Nanobody mutations against a DUF6883 domain

A binder at this site must cover leucine side chains while accommodating the charged groups and exposed backbone that lie among them. Burying hydrocarbon is generally favorable, but burying a polar group is costly unless it finds a partner. The target is a DUF6883 domain-containing protein from Entotheonella, possibly just one domain of it, and the binder is a 113-residue nanobody.

Target: MKLPEGEKAMIPEGKLRNYCLNESHPRGRNKARVFRRALGVTADNPQLLERLIRQSAVEGDAVVLRQDAYGIYYRVELEVEGLHQRERLRTLWIIRHDEEVPRLISAFIV

Starting nanobody: DVQLQASGGGSVQAGGSLRLSCVASQNILDFLYMGWYRQVPGSQRERVALISSVETEYAGSVEGRFTISRDNAKNSIYLQMNNLKPEDSAVYYCRAAFVRAYWGQGTQVTVSS

A model of the two together, with the target as the first chain:
């Protein structure tokens, strides 16, 4: 299925530069290094990752993971032509119960 | 609708130089990377050079002789080919990728002894 309201997806401020692409982040640095090696994307060009994430939100294959008191959680996957091979971009989203648009939780290469 | 047009091929003697150009129909900064590939009849296309915002990379057989570059204002990439050898003879293609890959038309390079 497609992510509900994916065209209106919201990416929280700082999520890309400070977490997804932050190669010094205690928990995220290995995933950020994979972004650089697989796609050539770093904190210096975060707009490329934003465009990939927004494309994922529109055309990627979505599944419902779970729901809880905060909302409904979705996993979206999109195949991307990486620098050396095809890569799979996984994005994780929440649609909060009192909202209608998906919010990005995380993005990484699987 | 991405269009890539490669040019600059031709015939040269071994030891000579050629410069290939590839112009894109859109801003090349919107791609994850671009590259040059070549194909000899009966073989698969092989990557010769790649350029992204973080690196350039070359096939071992051309390293030190070929240089990939880009000019963002002209939406173009180039391949400077120096000290050409007969084994460099091939059809050369440019490629760009974002989610999917796009290919230009080939340009023939022929290096004679």
């Amino acid at each position: 299925m497609k992510l509900p309201e994916g065209e209106k997806a919201m990416i929280p401020e700082g999520k890309l530069r400070n977490y997804c692409l932050n190669e010094s982040h205690p928990r995220g640095r290995n995933k950020a290094r994979v972004f650089r090696r697989a796609l050539g994307v770093t904190a210096d060009n975060p707009q490329l990752l934003e465009r990939l994430i927004r494309q994922s939100a529109v055309e990627g294959d979505a599944v419902v993971l779970r729901q809880d008191a905060y909302g409904i959680y979705y996993r979206v996957e999109l195949e991307v032509e990486g620098l050396h091979q095809r890569e799979r971009l996984r994005t994780l989203w929440i649609i909060r119960h009192d909202e209608e648009v998906p919010r990005l939780i995380s993005a990484f290469i699987v | 609708d991405v269009q890539l047009q490669a040019s600059g091929g031709g015939s040269v003697q071994a030891g000579g130089s050629l410069r290939l150009s590839c112009v894109a129909s859109q801003n090349i900064l919107d791609f994850l990377y671009m590259g040059w590939y070549r194909q000899v009849p009966g073989s698969q296309r092989e990557r010769v050079a790649l350029i992204s915002s973080v690196e350039t990379e070359y096939a071992g057989s051309v390293e030190g002789r070929f240089t990939i570059s880009r000019d963002n204002a002209k939406n173009s990439i180039y391949l400077q080919m120096n000290n050409l050898k007969p084994e460099d003879s091939a059809v050369y293609y440019c490629r760009a990728a974002f989610v999917r890959a796009y290919w230009g038309q080939g340009t023939q390079v022929t290096v004679s002894s």

Numbering runs sequentially along each chain and follows no antibody scheme. At the outset, the nanobody's CDR1 and CDR3 loops meet a helical surface bearing target Leu39, Arg51 and Leu52. CDR3 also lies along a strand containing target Glu81, while CDR1, CDR2 and the framework touch the following loop, target Gly82 to His84.

All structures and binding changes here are computed, reflecting how a structure prediction model rates each variant's interface, and none is measured. Each variant mutates the reference, the best nanobody so far, and is compared with it.

1. V54Y+A97H changes Val54 in CDR2, which rests on target Gly40, and Ala97 in CDR3, which grazes target Glu81. The variant scores far below the starting design. The model cannot place it with confidence, so there are no new contacts to interpret. Both side chains grow considerably, and crowding at either position is plausible.

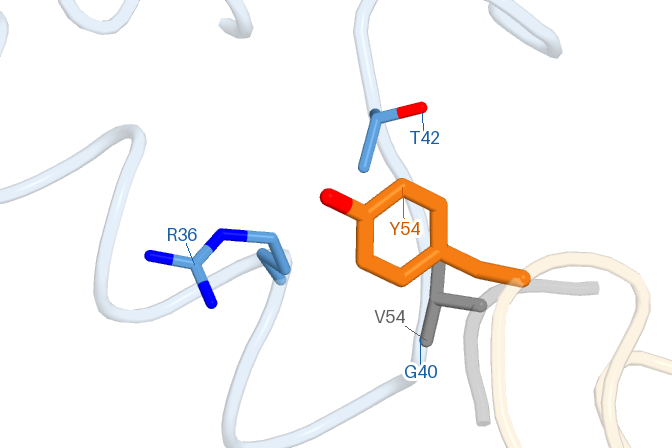
V54Y near target Arg36, Gly40 and Thr42, with the old side chain gray, the new one orange and target residues blue. Each close-up shows one of several predicted models, with close polar atoms joined by dashes; the text goes by what most predictions agree on, which may be fewer bonds.

2. In E57L+R95K, CDR2 loses Glu57, which only brushes target His84, and CDR3 loses Arg95, which forms a salt bridge with target Glu81. The pair is predicted to be helpful and becomes the reference. Lys95 keeps the bridge, and Leu57 stays peripheral. Binder Ala101 now packs on Glu81, while framework Arg47 loses its hydrogen bond to His84. The slimmer lysine may let CDR3 settle around the glutamate, but the two mutations cannot be separated.

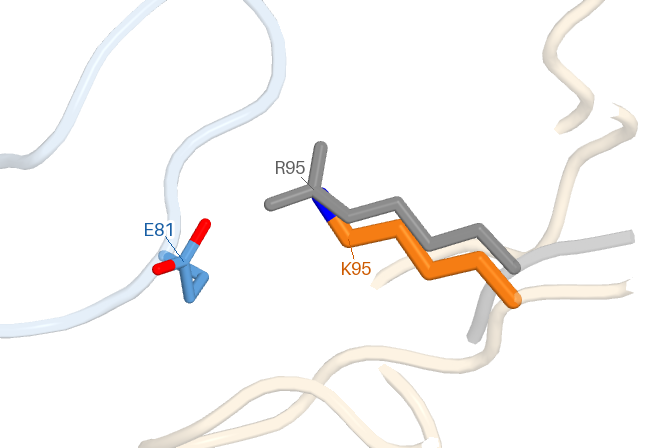
R95K beside target Glu81.

3. Y33W+S52G replaces CDR1 Tyr33, which lies against target Gly82 and Leu83 and hydrogen-bonds to the Gly82 backbone, and CDR2 Ser52, which lightly touches Leu83. The result scores far below the reference. Trp33 preserves the packing and bonds to the backbone of both Glu81 and Gly82, but Gly52 has no stable contact. Binder Val54 leaves target Gly40, and binder Arg100 loses its salt bridge to target Glu59. The larger ring may shift the nanobody, or the glycine may loosen CDR2.

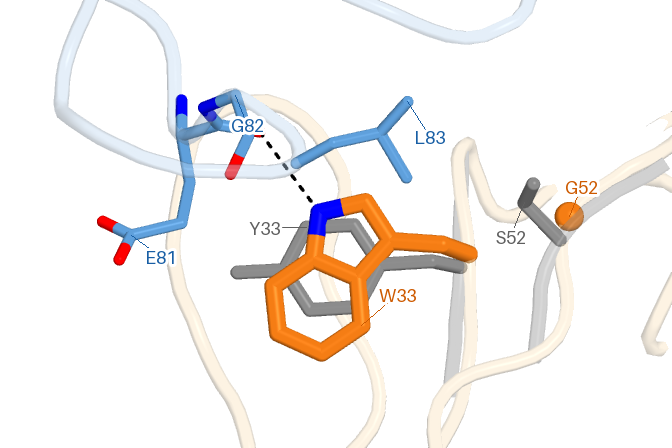
Y33W+S52G with target Glu81, Gly82 and Leu83.

4. Y33F+F98Y removes the hydroxyl through which Tyr33 bonds to target Gly82 and adds one to CDR3 Phe98, which packs against target Arg51 and Leu52. This exchange is predicted to be harmful. Phe33 packs along the target loop without a hydrogen bond. Tyr98 bonds to the backbone of target Leu48 and Leu52, while binder Leu32 loses touch with target Leu39. The new helix bonds may not repay what is lost elsewhere.

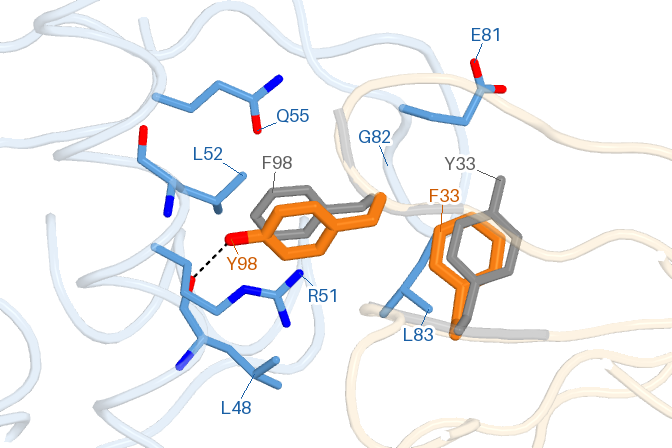
Y33F+F98Y among target Leu48, Arg51, Leu52, Gln55 and Glu81 to Leu83.

5. Y33F+F98L again removes the hydroxyl facing target Gly82, and puts a smaller aliphatic group in place of the ring on target Arg51 and Leu52. It scores below the reference. Phe33 again lacks the hydrogen bond, and Leu98 packs only on Leu52. The shared mutation casts suspicion on Phe33, although reduced coverage of the helix could also matter.

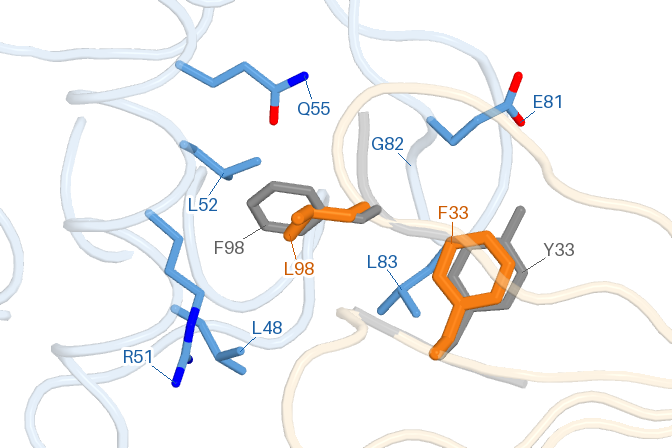
Y33F+F98L with target Leu48, Arg51, Leu52, Gln55 and Glu81 to Leu83.

6. Y33E+F98L replaces the same two aromatics, Tyr33 on the target loop and Phe98 on the helix. The combination is predicted to be very harmful. Glu33 still touches target Leu83, but brings its negative charge close to target Glu81. Only position 33 differs from variant 5, so the larger loss points to the glutamate, probably through charge repulsion and the missing ring.

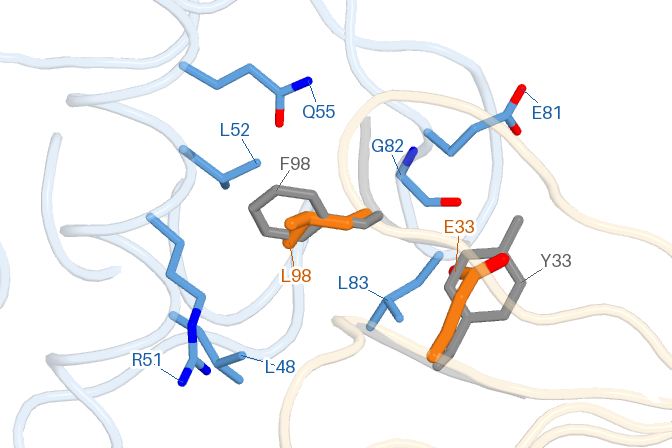
Y33E+F98L against target Leu48, Arg51, Leu52, Gln55 and Glu81 to Leu83.

7. D30S+A101S alters CDR1 Asp30, which packs on target Arg51 and bonds to it through the binder backbone, and CDR3 Ala101, which rests on target Glu81. The variant scores about level with the reference, which stays in place. Ser30 retains the backbone bond, and Ser101 hydrogen-bonds to Glu81. A backbone interaction needs no particular side chain, which may explain the tolerance at position 30.

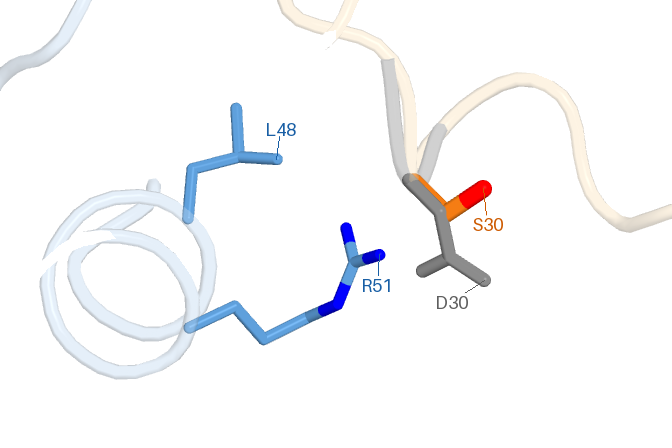
D30S near target Leu48 and Arg51.

8. A97G removes a CDR3 methyl group that hardly reaches target Glu81. The variant scores above the reference and takes its place. Gly97 itself makes little contact, but its neighbors rearrange. The backbone-to-backbone hydrogen bond with Glu81 passes from binder Val99 to Phe98, and the Val99 backbone bonds to target Arg86. Glycine allows backbone angles that alanine disfavors and takes less room, so it probably helps CDR3 fit along the strand.

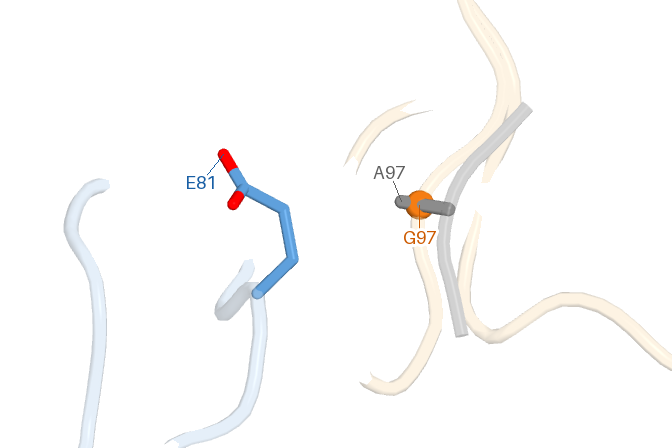
A97G next to target Glu81.

9. Y33H+R100E changes Tyr33, which covers target Glu81 to Leu83 and bonds to Gly82, and CDR3 Arg100, now only loosely touching target Gln55, Glu59, Glu81 and Arg86. Together they are predicted to be helpful, and both carry forward. His33 packs on Gly82 and Leu83 and bonds to the backbone of Glu81 and Gly82. Glu100 stays marginal, and binder Val99 regains its backbone bond with Glu81. Histidine may offer the bonding seen with tryptophan without its bulk, though the charge reversal could also contribute.

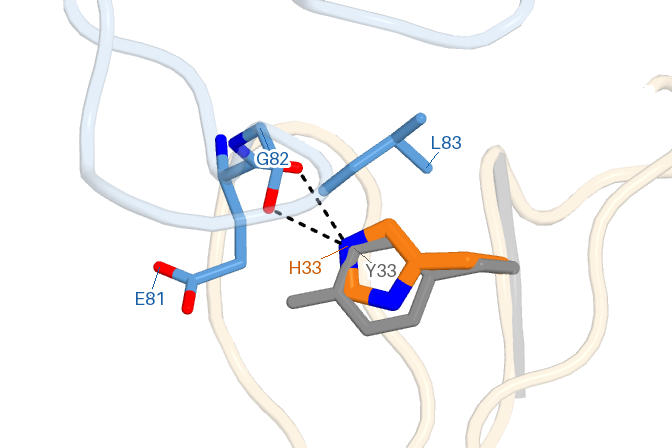
Y33H with target Glu81, Gly82 and Leu83.

10. L32W enlarges CDR1 Leu32, which sits among target Leu39, Leu48 and Leu52. On its own, this mutation scores far below the reference. Trp32 additionally reaches target Val41 and Leu49, but binder Val99 comes away from target Gln55 and Leu78. The indole seems to act as a wedge, gaining local contact while displacing CDR3.

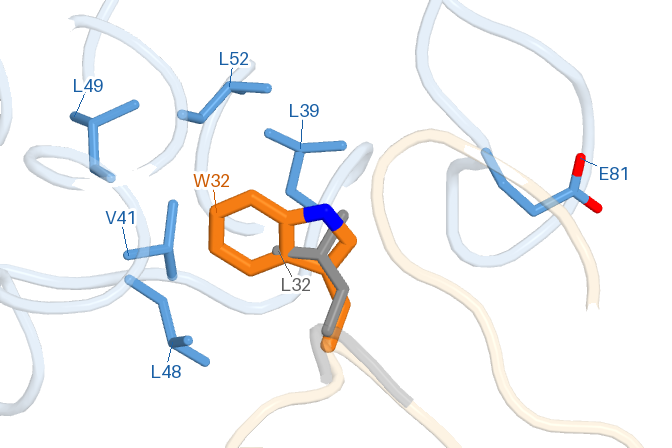
L32W among target Leu39, Val41, Leu48, Leu49, Leu52 and Glu81.

11. F98L+E100R swaps out the ring on target Arg51 and Leu52 and restores arginine where Glu100 skims target Glu81 and Arg86. The prediction is that the pair is harmful. Leu98 keeps the same partners and Arg100 barely engages, but backbone bonds are lost from binder Asp30 to Arg51 and from binder Val99 to Glu81. Asp30 forms a salt bridge with Arg51 instead. Leucine may fill the space less well, or Arg100 may be repelled by Arg86.

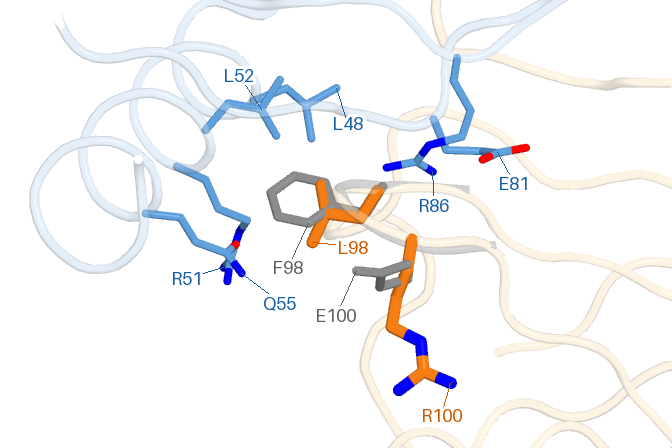
F98L+E100R with target Leu48, Arg51, Leu52, Gln55, Glu81 and Arg86.

12. L32Q+A101I places an amide where Leu32 meets the target's leucines, and a branched side chain where Ala101 meets target Glu81. This variant scores far below the reference and has no reliable binding pose. A polar group among leucines is a likely cost, but Ile101 could also crowd the strand.

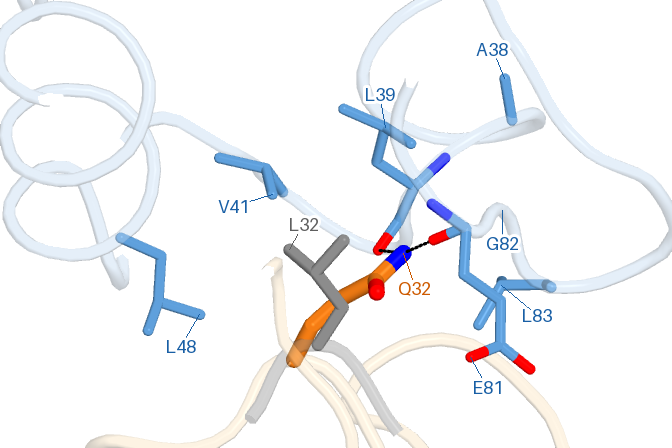
L32Q near target Ala38, Leu39, Val41, Leu48 and Glu81 to Leu83.

13. K95R+F98M changes Lys95, which both packs on and pairs with target Glu81, and Phe98, which lies on target Arg51 and Leu52. The mutations are predicted to be harmful together. Arg95 keeps the salt bridge but not the packing, while Met98 retains the old partners. The backbone bonds lost in variant 11 disappear again. Both variants lack the Phe98 ring, suggesting that it steadies its neighbors, although the return to arginine may share the blame.

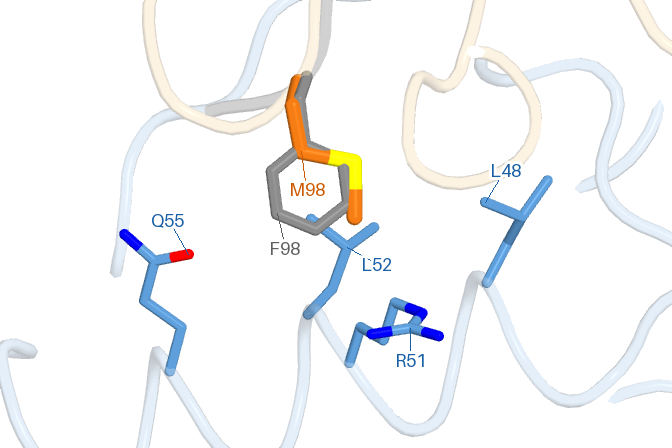
F98M with target Leu48, Arg51, Leu52 and Gln55.

14. D30L removes the negative charge from the CDR1 residue that lies against target Arg51. It is predicted to be harmless but brings no gain, so Asp30 stays. Leu30 preserves both the packing and the backbone hydrogen bond. As with serine, the backbone appears to matter more here than the charge.

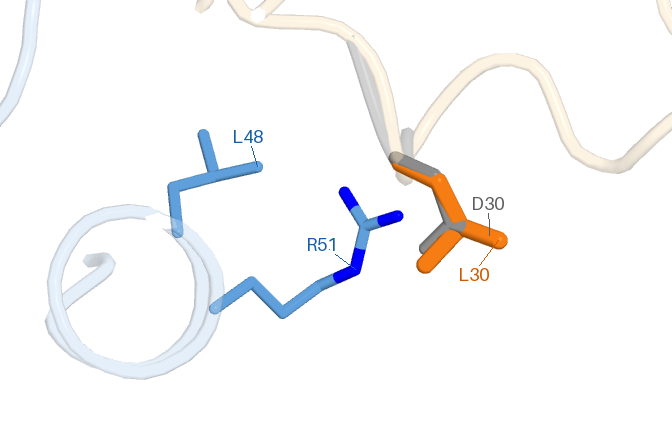
D30L beside target Leu48 and Arg51.

15. L32S+K95T shortens both Leu32, on target Leu39, Leu48 and Leu52, and Lys95, the partner of target Glu81. The score falls far below that of the reference, and the docking is too uncertain to read. Serine presumably leaves the leucines uncovered, and threonine cannot form a salt bridge. Either loss might be enough.

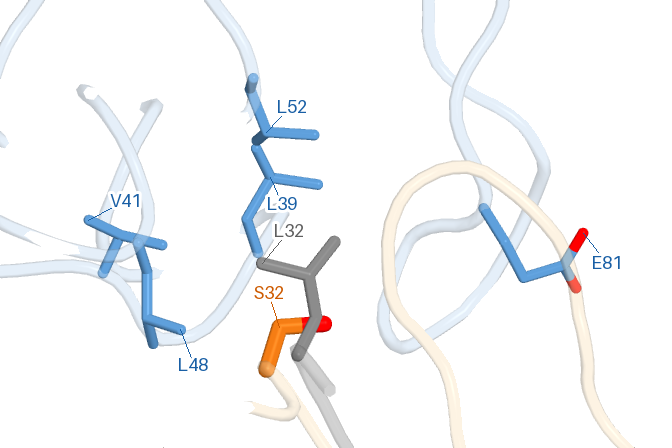
L32S with target Leu39, Val41, Leu48, Leu52 and Glu81.

16. V99Q+A101N puts amides into CDR3, where Val99 packs on target Gln55 and Leu78 and Ala101 on target Glu81. The pair is predicted to be strongly harmful. Gln99 hydrogen-bonds to target Gln55 and Glu59, and Asn101 to Glu81. However, position 99 loses its backbone bonds to Glu81 and target Arg86, and binder Lys95 loses its salt bridge. The bond from binder Arg47 to target His84, present again in the reference, also goes. The new polar contacts appear to compete with more valuable ones.

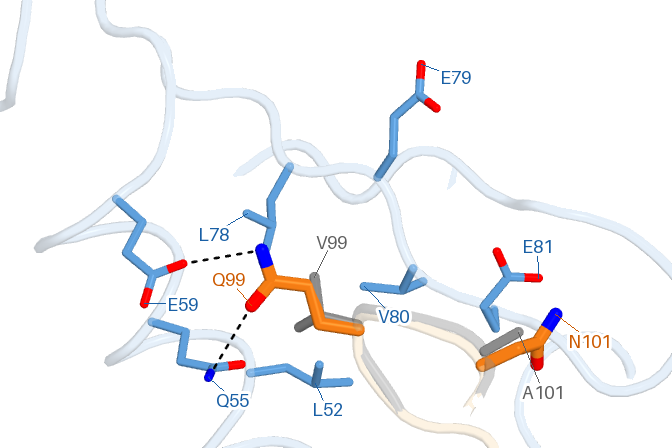
V99Q+A101N with target Leu52, Gln55, Glu59 and Leu78 to Glu81.

17. F31D+F98L changes CDR1 Phe31, which just reaches target Leu48, along with Phe98 on target Arg51 and Leu52. The variant scores far below the reference, with no dependable pose. Leu98 still docks in variant 11, so suspicion falls on Asp31. Target contacts do little to explain this, and Phe31 may instead support the shape of CDR1.

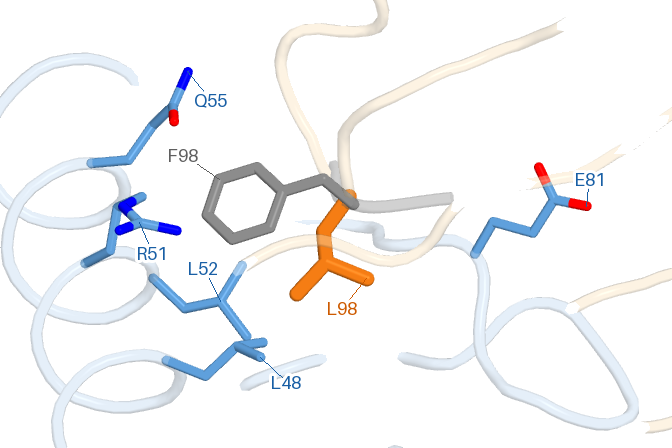
F98L near target Leu48, Arg51, Leu52, Gln55 and Glu81.

18. E100N neutralizes the CDR3 glutamate that grazes target Glu81 and Arg86. The score is essentially unchanged, and the reference keeps Glu100. Asn100 is just as peripheral. A negative charge therefore seems unnecessary here, so any gain from this position in variant 9 more likely comes from removing arginine.

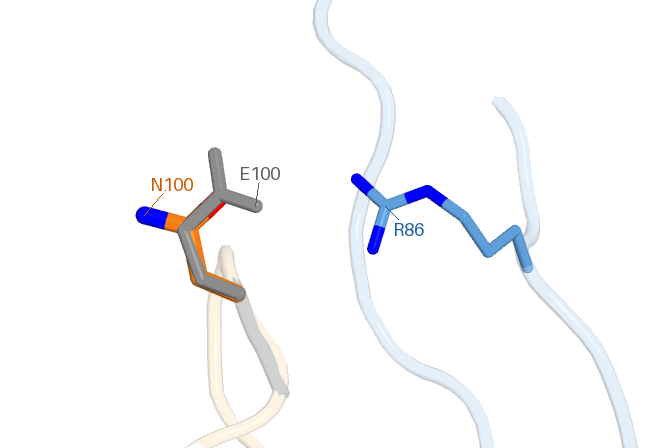
E100N beside target Arg86.

19. L57I+V99I makes conservative changes to Leu57, at the fringe of target His84, and Val99, on target Gln55 and Leu78. They are predicted to be harmless, without improving on the reference. Ile57 remains marginal. Ile99 keeps the backbone bonds and also reaches target Leu52, while binder Glu100 forms a salt bridge with target Arg86. Position 99 apparently has room for a little more hydrocarbon.

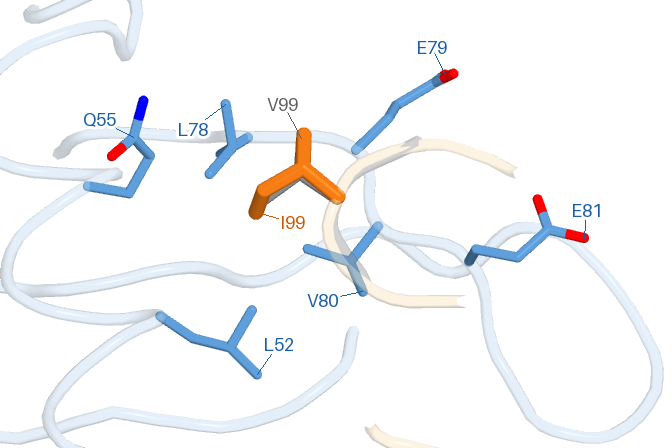
V99I with target Leu52, Gln55 and Leu78 to Glu81.

The best design overall is variant 9, carrying Y33H+E57L+R95K+A97G+R100E. It scores far above the starting nanobody, and its interface is predicted with confidence.

Final nanobody: DVQLQASGGGSVQAGGSLRLSCVASQNILDFLHMGWYRQVPGSQRERVALISSVETLYAGSVEGRFTISRDNAKNSIYLQMNNLKPEDSAVYYCKAGFVEAYWGQGTQVTVSS

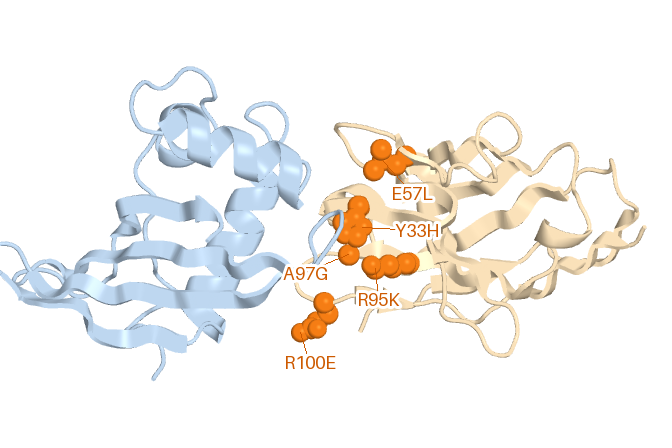
The final complex, with the target pale blue, the binder pale orange and side chains that differ from the start as orange spheres.

Against the target's helical surface, the predictions favor hydrophobic side chains of the right size: binder Leu32 among target Leu39, Leu48 and Leu52, phenylalanine at 98 against target Arg51 and Leu52, and valine or isoleucine at 99 against target Gln55 and Leu78.

Around target Glu81 to Leu83, they favor a compact hydrogen-bonding ring at binder position 33, a positive side chain at 95, preferably lysine, and glycine at 97, which appears to help CDR3 pair with the target's backbone. Binder position 101 tolerates alanine or serine, and positions 30 and 100 need no negative charge. Binder Arg47, Leu50 and Ser53 also contact the target's loops but remain untested.

The predictions argue against tryptophan at 32 and an acid at 33. Less certainly, because these mutations come in pairs, they also disfavor polar side chains at 32 and 99, an acid at 31, and added bulk at 33, 54, 97 and 101. An extra contact is unlikely to help if it disturbs the packing and backbone pairing of CDR3.